The binder covers a largely helical surface of a PilT-like protein from Methylococcaceae, where leucines, a valine and a tyrosine lie among polar side chains and short loops. All structures and outcomes here are computed, not measured.

Target: MTKQVVLDASAVLAYLQDETGHEKVHEVLVEGRGILSTVNAAEVVGKLLEAGLAELSVKSVMDNLELQIEPFDDKQAWETGKLRLSTREIGLSLGDRACLTLAYLKKLPVITADKHWDKLATGVKVIQLR

Starting design, an 84-residue minibinder: HRLSEEEMLEDFDVLAEKLARILREQGRPSAAERFALLTQGQAIFEGGGLSEEAHDEFVRIFNRAVDRGSVAELRAYLREVAKR

The binder's second helix lies across target L16, L48, L53 and V61, while its third meets target L56 and S60. Substitutions always refer to the binder, and the starting design serves as the current lead until a variant outranks it.

## R60L

Binder R60, in helix 3, only grazes target L56. How does R60L stack up against the current lead?

Prediction: Ahead of it. L60 has no steady target contact, so the contacts do not explain the gain. R60L is carried forward.

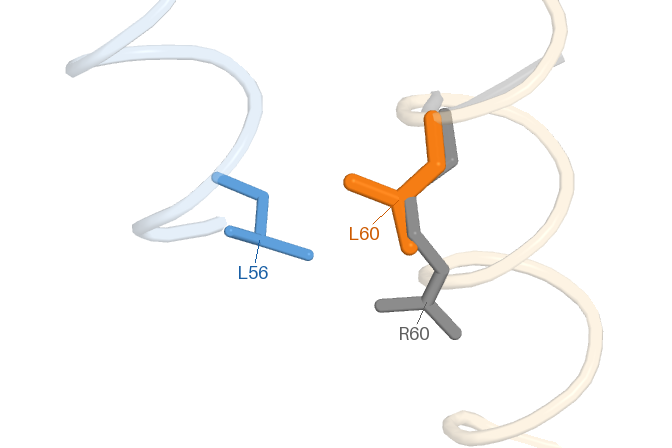
R60L near target L56, with the old side chain gray, the new one orange and target residues blue. These views use one predicted model apiece and draw its polar contacts as dashes; the text goes by what most predictions agree on, which may be fewer bonds.

## A31M+L38A

In helix 2, A31 rests against target L65, and L38 against target S57. Is A31M+L38A likely to make the binder stickier?

Prediction: No, likely far less sticky. No reliable pose emerges. Methionine may crowd a tight spot while alanine gives up packing, but the two effects cannot be separated. The variant is dropped.

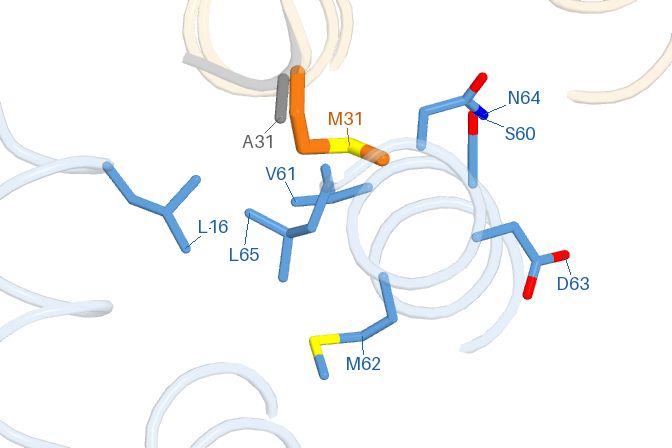
A31M laid onto the earlier design's pose, near target L16 and S60 through L65.

## A32R

A32, in helix 2, touches target Y15. With A32R, is binding increased, decreased or unchanged?

Prediction: Greatly increased. R32 makes a backbone hydrogen bond with target Y15, packs against Y15 and L16, and forms a salt bridge with D18. Binder Q42 also picks up target A54. The longer side chain probably helps by reaching surface that alanine cannot. A32R joins the current lead.

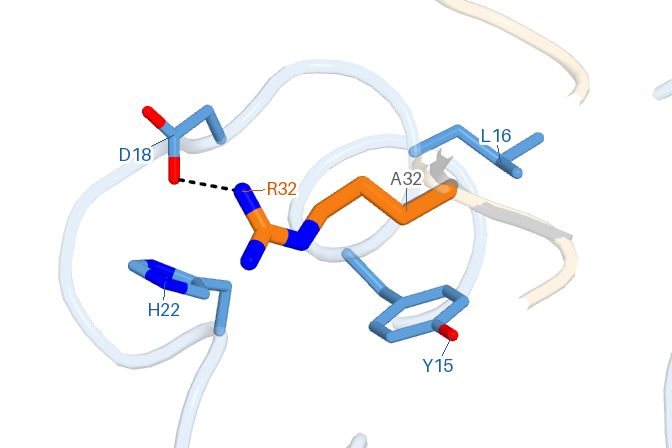
A32R with target Y15, L16, D18 and H22.

## E10R+R34I

E10, in helix 1, has no lasting target contact. R34, in helix 2, hydrogen-bonds to target S60 and N64 and lies against both, along with V61. Does E10R+R34I raise, lower or preserve binding?

Prediction: Raises it. I34 keeps that packing without the hydrogen bonds, and R10 stays off the interface. Binder A31 gains target N64, while Q42 loses its packing on A54. A compact nonpolar side chain may suit position 34, though the charge reversal could also contribute. Both substitutions are kept.

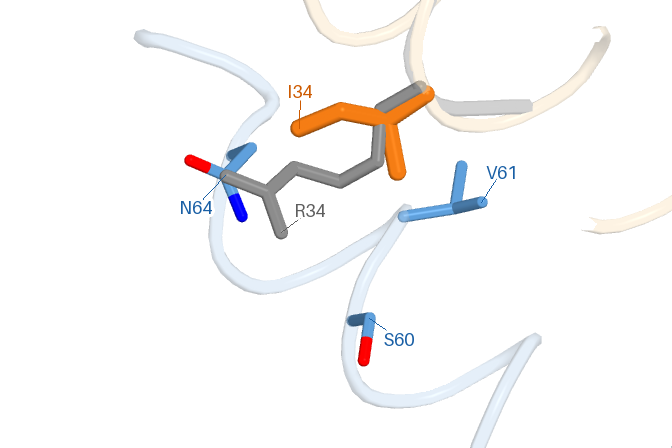
R34I with target S60, V61 and N64.

## L60Q+N63M

In helix 3, L60 makes no steady target contact and N63 hydrogen-bonds to target S60. Where does L60Q+N63M stand against the current lead?

Prediction: Ahead of it. M63 lies against target S60 and Q60 brushes L56, although binder I34 loses target S60 and V61. Methionine's packing may outweigh an exposed hydrogen bond, but neither substitution is tested alone. Both are carried forward.

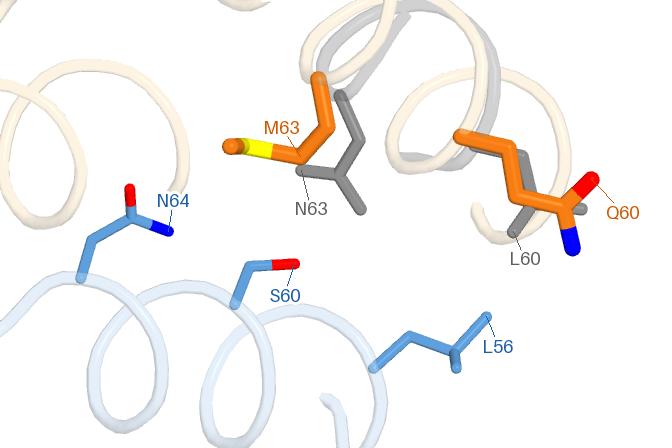
L60Q+N63M with target L56, S60 and N64.

## Q26L

Binder Q26, in helix 1, has no sustained contact with the target. Is Q26L likely to make the binder stickier?

Prediction: No, likely about the same. L26 makes none either, so its nonpolar surface presumably finds no partner on the target. The current lead stays.

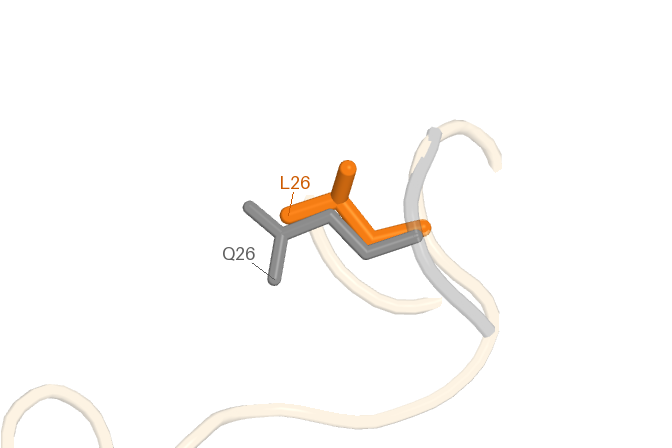
Q26L, with no target residue close enough to draw.

## F35M+Q42N

In helix 2, F35 nestles among target L16, Q17, L48, L53 and V61. Q42 hydrogen-bonds to the backbone of target G52 and A54 and touches L53. Is binding increased, decreased or unchanged by F35M+Q42N?

Prediction: Sharply decreased. M35 retains only target L16, L48 and V61, and N42 just skims G52. Binder R32 trades packing on target H22 for a hydrogen bond. Methionine probably fills the hydrophobic patch less fully than a ring, and asparagine seems too short to reach the loop backbone. Either could be responsible, and neither is kept.

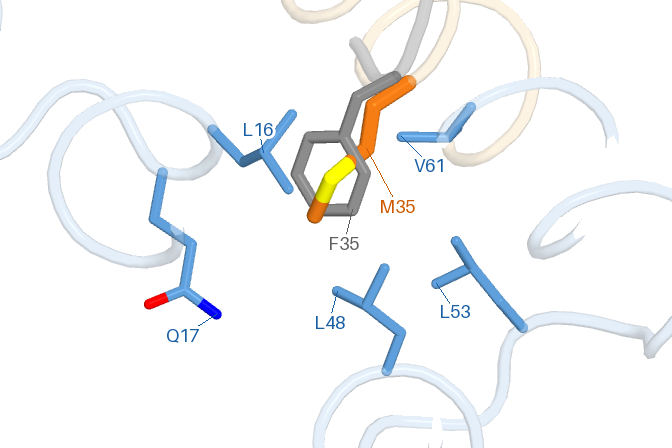
F35M with target L16, Q17, L48, L53 and V61.

## R32W+M63Y

In the current lead, R32 contacts target Y15, L16, D18 and H22, including its hydrogen bond and salt bridge. M63 rests on target S60. Does R32W+M63Y raise, lower or preserve binding?

Prediction: Lowers it greatly. The variant cannot be placed with confidence. Rigid rings may fit poorly at one or both sites that flexible chains occupied. The current lead stands.

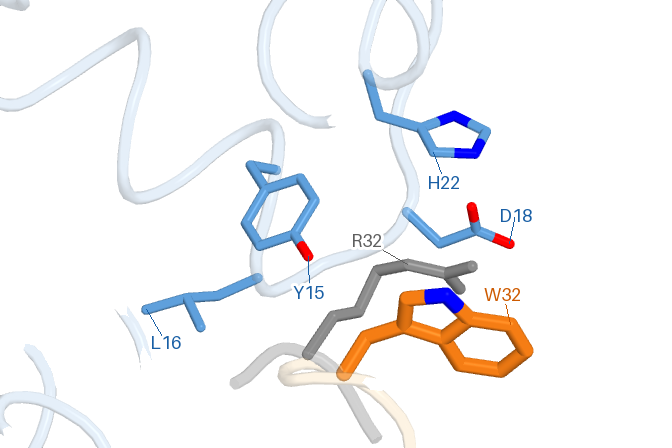
R32W with target Y15, L16, D18 and H22.

## A16L+R24E

Binder A16 and R24, both in helix 1, make no steady target contacts. How does A16L+R24E compare with the current lead?

Prediction: Roughly level. Neither new residue engages the target, which probably explains the indifference, although binder R32 loses its packing on target H22. The pair is not adopted.

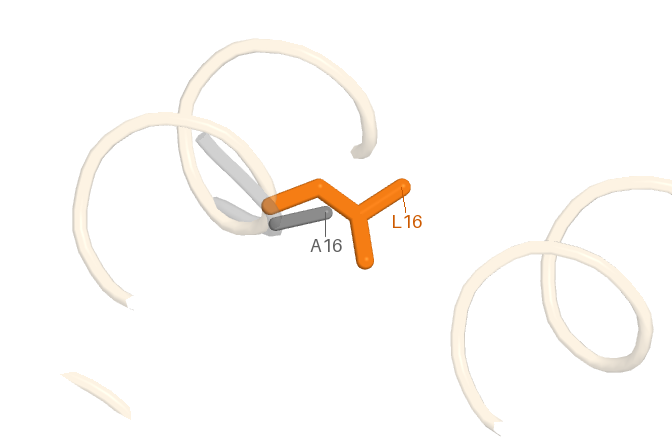
A16L, with no target residue near enough to show.

## R28E+Q60K

R28, in the loop before helix 2, hydrogen-bonds to target N64, and Q60 brushes target L56. Is R28E+Q60K likely to make the binder stickier?

Prediction: No, likely less sticky. K60 packs against target L56, but E28 loses the hydrogen bond and puts a negative charge near target E66. That loss and the repulsion plausibly outweigh the added packing. The variant is set aside.

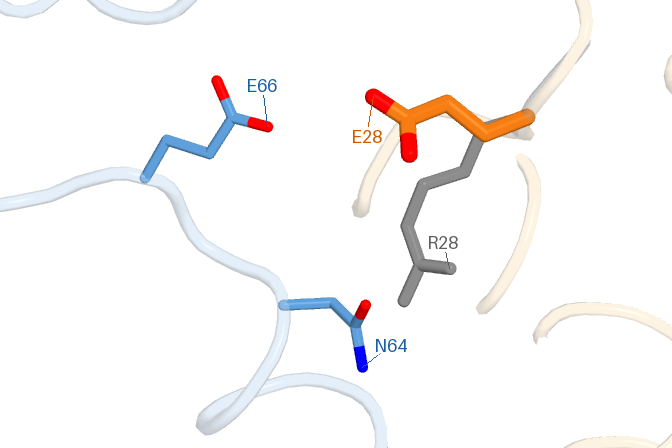
R28E with target N64 and E66.

## S30Q+T39I

S30, in the same loop, lightly touches target Y15 and H26, while T39 in helix 2 grazes target L53. Does S30Q+T39I leave binding increased, decreased or unchanged?

Prediction: Greatly decreased. No dependable pose is found. Both replacements are larger, so crowding is possible, but the old, slight contacts do not identify a cause. Neither is retained.

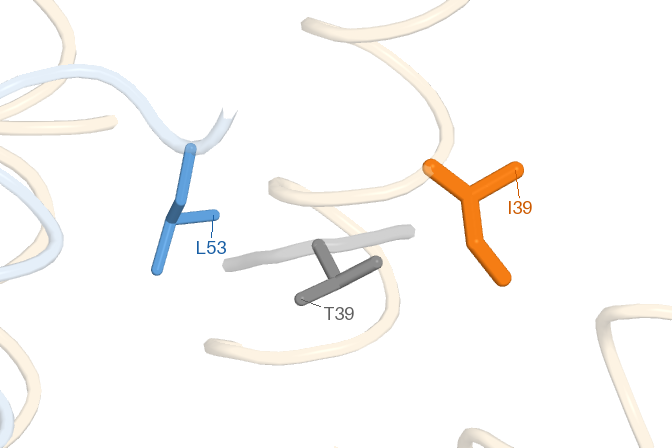
T39I laid onto the earlier design's pose, beside target L53.

## I34H

Binder I34 now packs against target N64. Does I34H raise, lower or preserve binding?

Prediction: Lowers it sharply. H34 hydrogen-bonds to target S60 and touches V61 and N64, while binder A31 shifts from target N64 to Y15. More contacts need not mean a better fit: partly burying a polar ring may cost more than its hydrogen bond repays. I34 stays.

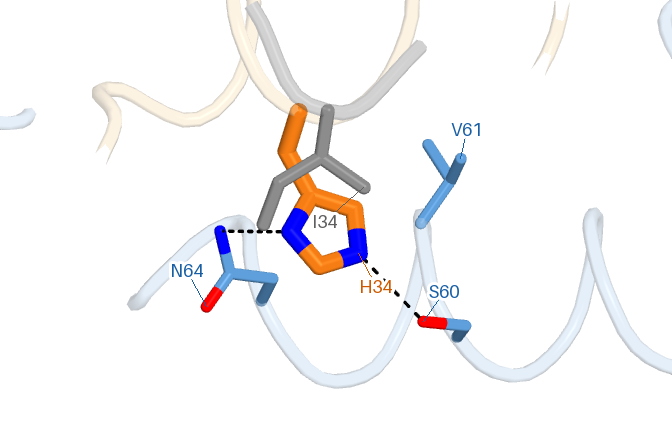
I34H with target S60, V61 and N64.

## A31Y+Q42Y

A31 sits against target N64 and L65, and Q42 holds the backbone of target G52 and A54 while touching L53. How does A31Y+Q42Y fare against the current lead?

Prediction: Far behind it. The model yields no trustworthy pose. As with A31M+L38A, position 31 may lack room, though losing glutamine's hydrogen bonds could matter as much. The variant is dropped.

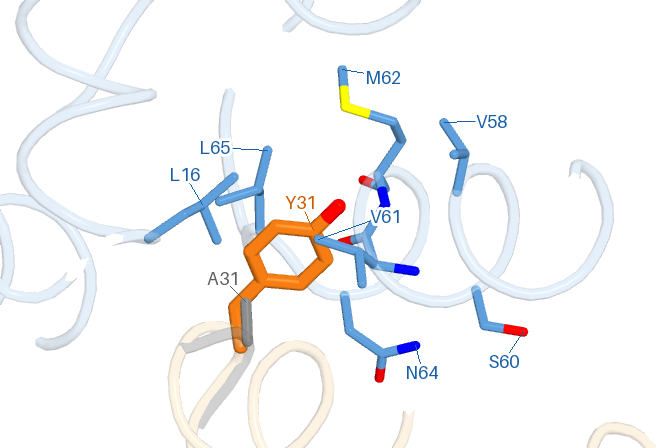
A31Y laid onto the earlier design's pose, near target L16, V58, S60, V61, M62, N64 and L65.

## R28V+L38A

R28 hydrogen-bonds to target N64, and L38 leans on target S57. Is R28V+L38A likely to make the binder stickier?

Prediction: No, likely much less sticky. V28 scarcely reaches target N64, and A38 contacts L53 instead of S57. Binder A31 and I34 gain packing around target V61, but R32 loses target H22, F35 loses V61 and Q42 loses L53. Shortening these side chains may reseat helix 2 unfavorably. The current lead remains.

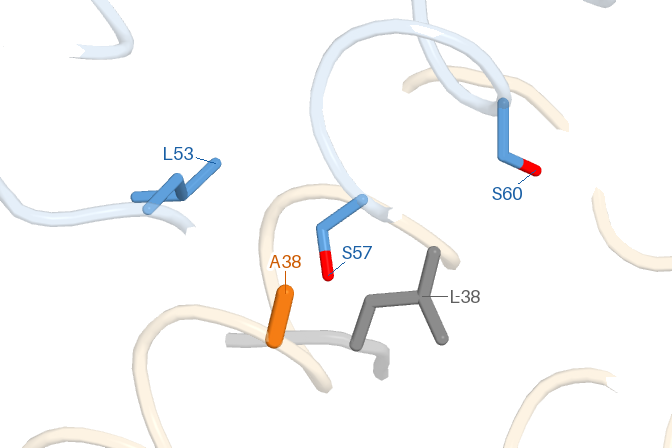
L38A with target L53, S57 and S60.

## R32Q

R32 spans target Y15, L16, D18 and H22, pairing its charge with D18. With R32Q, is binding increased, decreased or unchanged?

Prediction: Essentially unchanged. Q32 hydrogen-bonds to the backbone of target Y15 and packs against Y15 and L16. The salt bridge therefore looks dispensable, with those shared contacts probably mattering more. R32 is retained.

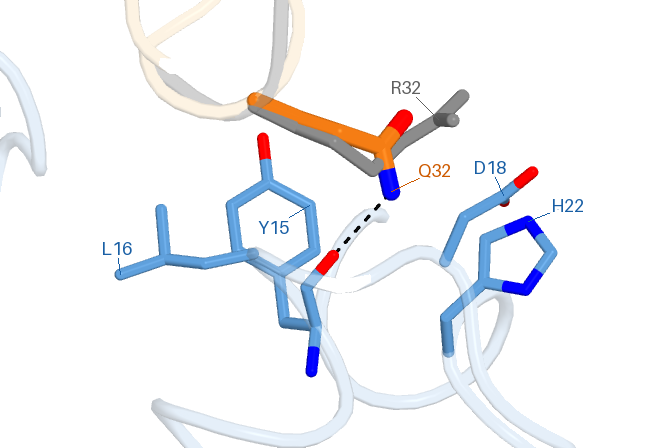
R32Q with target Y15, L16, D18 and H22.

## H55S

H55, in helix 3, lightly contacts target A54 and S57. Does H55S raise, lower or preserve binding?

Prediction: Lowers it. S55 has no steady target contact, although binder V59 gains target S57. Histidine may provide useful cover at the interface's edge, but such faint contacts leave the reason uncertain. H55 stays.

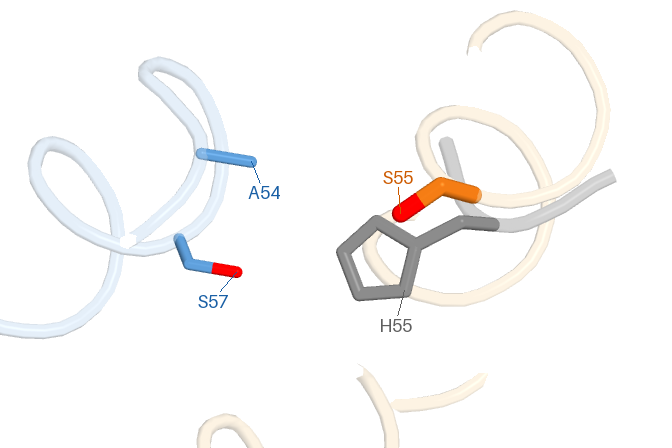
H55S with target A54 and S57.

## R32V+M63S

R32 reaches across target Y15, L16, D18 and H22, and M63 lies on target S60. How does R32V+M63S stack up against the current lead?

Prediction: Far behind it. V32 touches only target Y15, S63 hardly meets S60, and binder F35 loses target Q17. Both replacements seem too short, though their shares of the loss are unknown. Neither is kept.

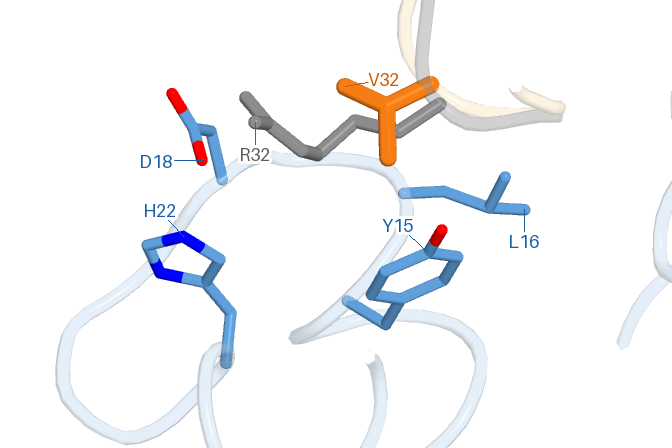
R32V with target Y15, L16, D18 and H22.

## What the predictions favor

The best design carries E10R+A32R+R34I+R60Q+N63M. It has a confidently modelled interface and is predicted to bind far better than the start.

Final design: HRLSEEEMLRDFDVLAEKLARILREQGRPSAREIFALLTQGQAIFEGGGLSEEAHDEFVQIFMRAVDRGSVAELRAYLREVAKR

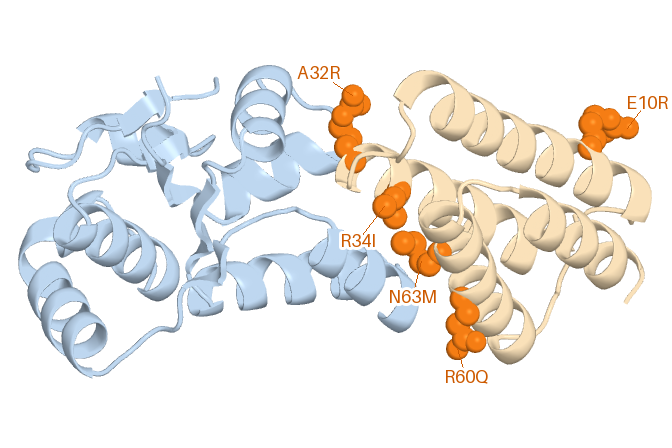
The whole final complex, with the target pale blue, the binder pale orange and side chains that differ from the start as orange spheres.

The predictions favor an interface built on binder helix 2. F35 fills the target's hydrophobic patch, L38 covers target S57, and Q42 reaches the backbone of target G52 and A54. Position 32 suits a long, flexible polar residue, arginine or glutamine, against target Y15 and L16. Position 31 appears to need a small side chain, and position 34 favors isoleucine over histidine.

Around this core, the favored design keeps R28 bonded to target N64, M63 on target S60, H55 near target A54, and D56 and V59 against target L56. Avoid negative charge near target E66, added bulk at binder positions 30, 31 and 39, aromatic rings at 32 and 63, and shorter side chains at the main contacts. Most of these cautions rest on paired substitutions, so they are less certain than the single-substitution results at positions 32, 34 and 55.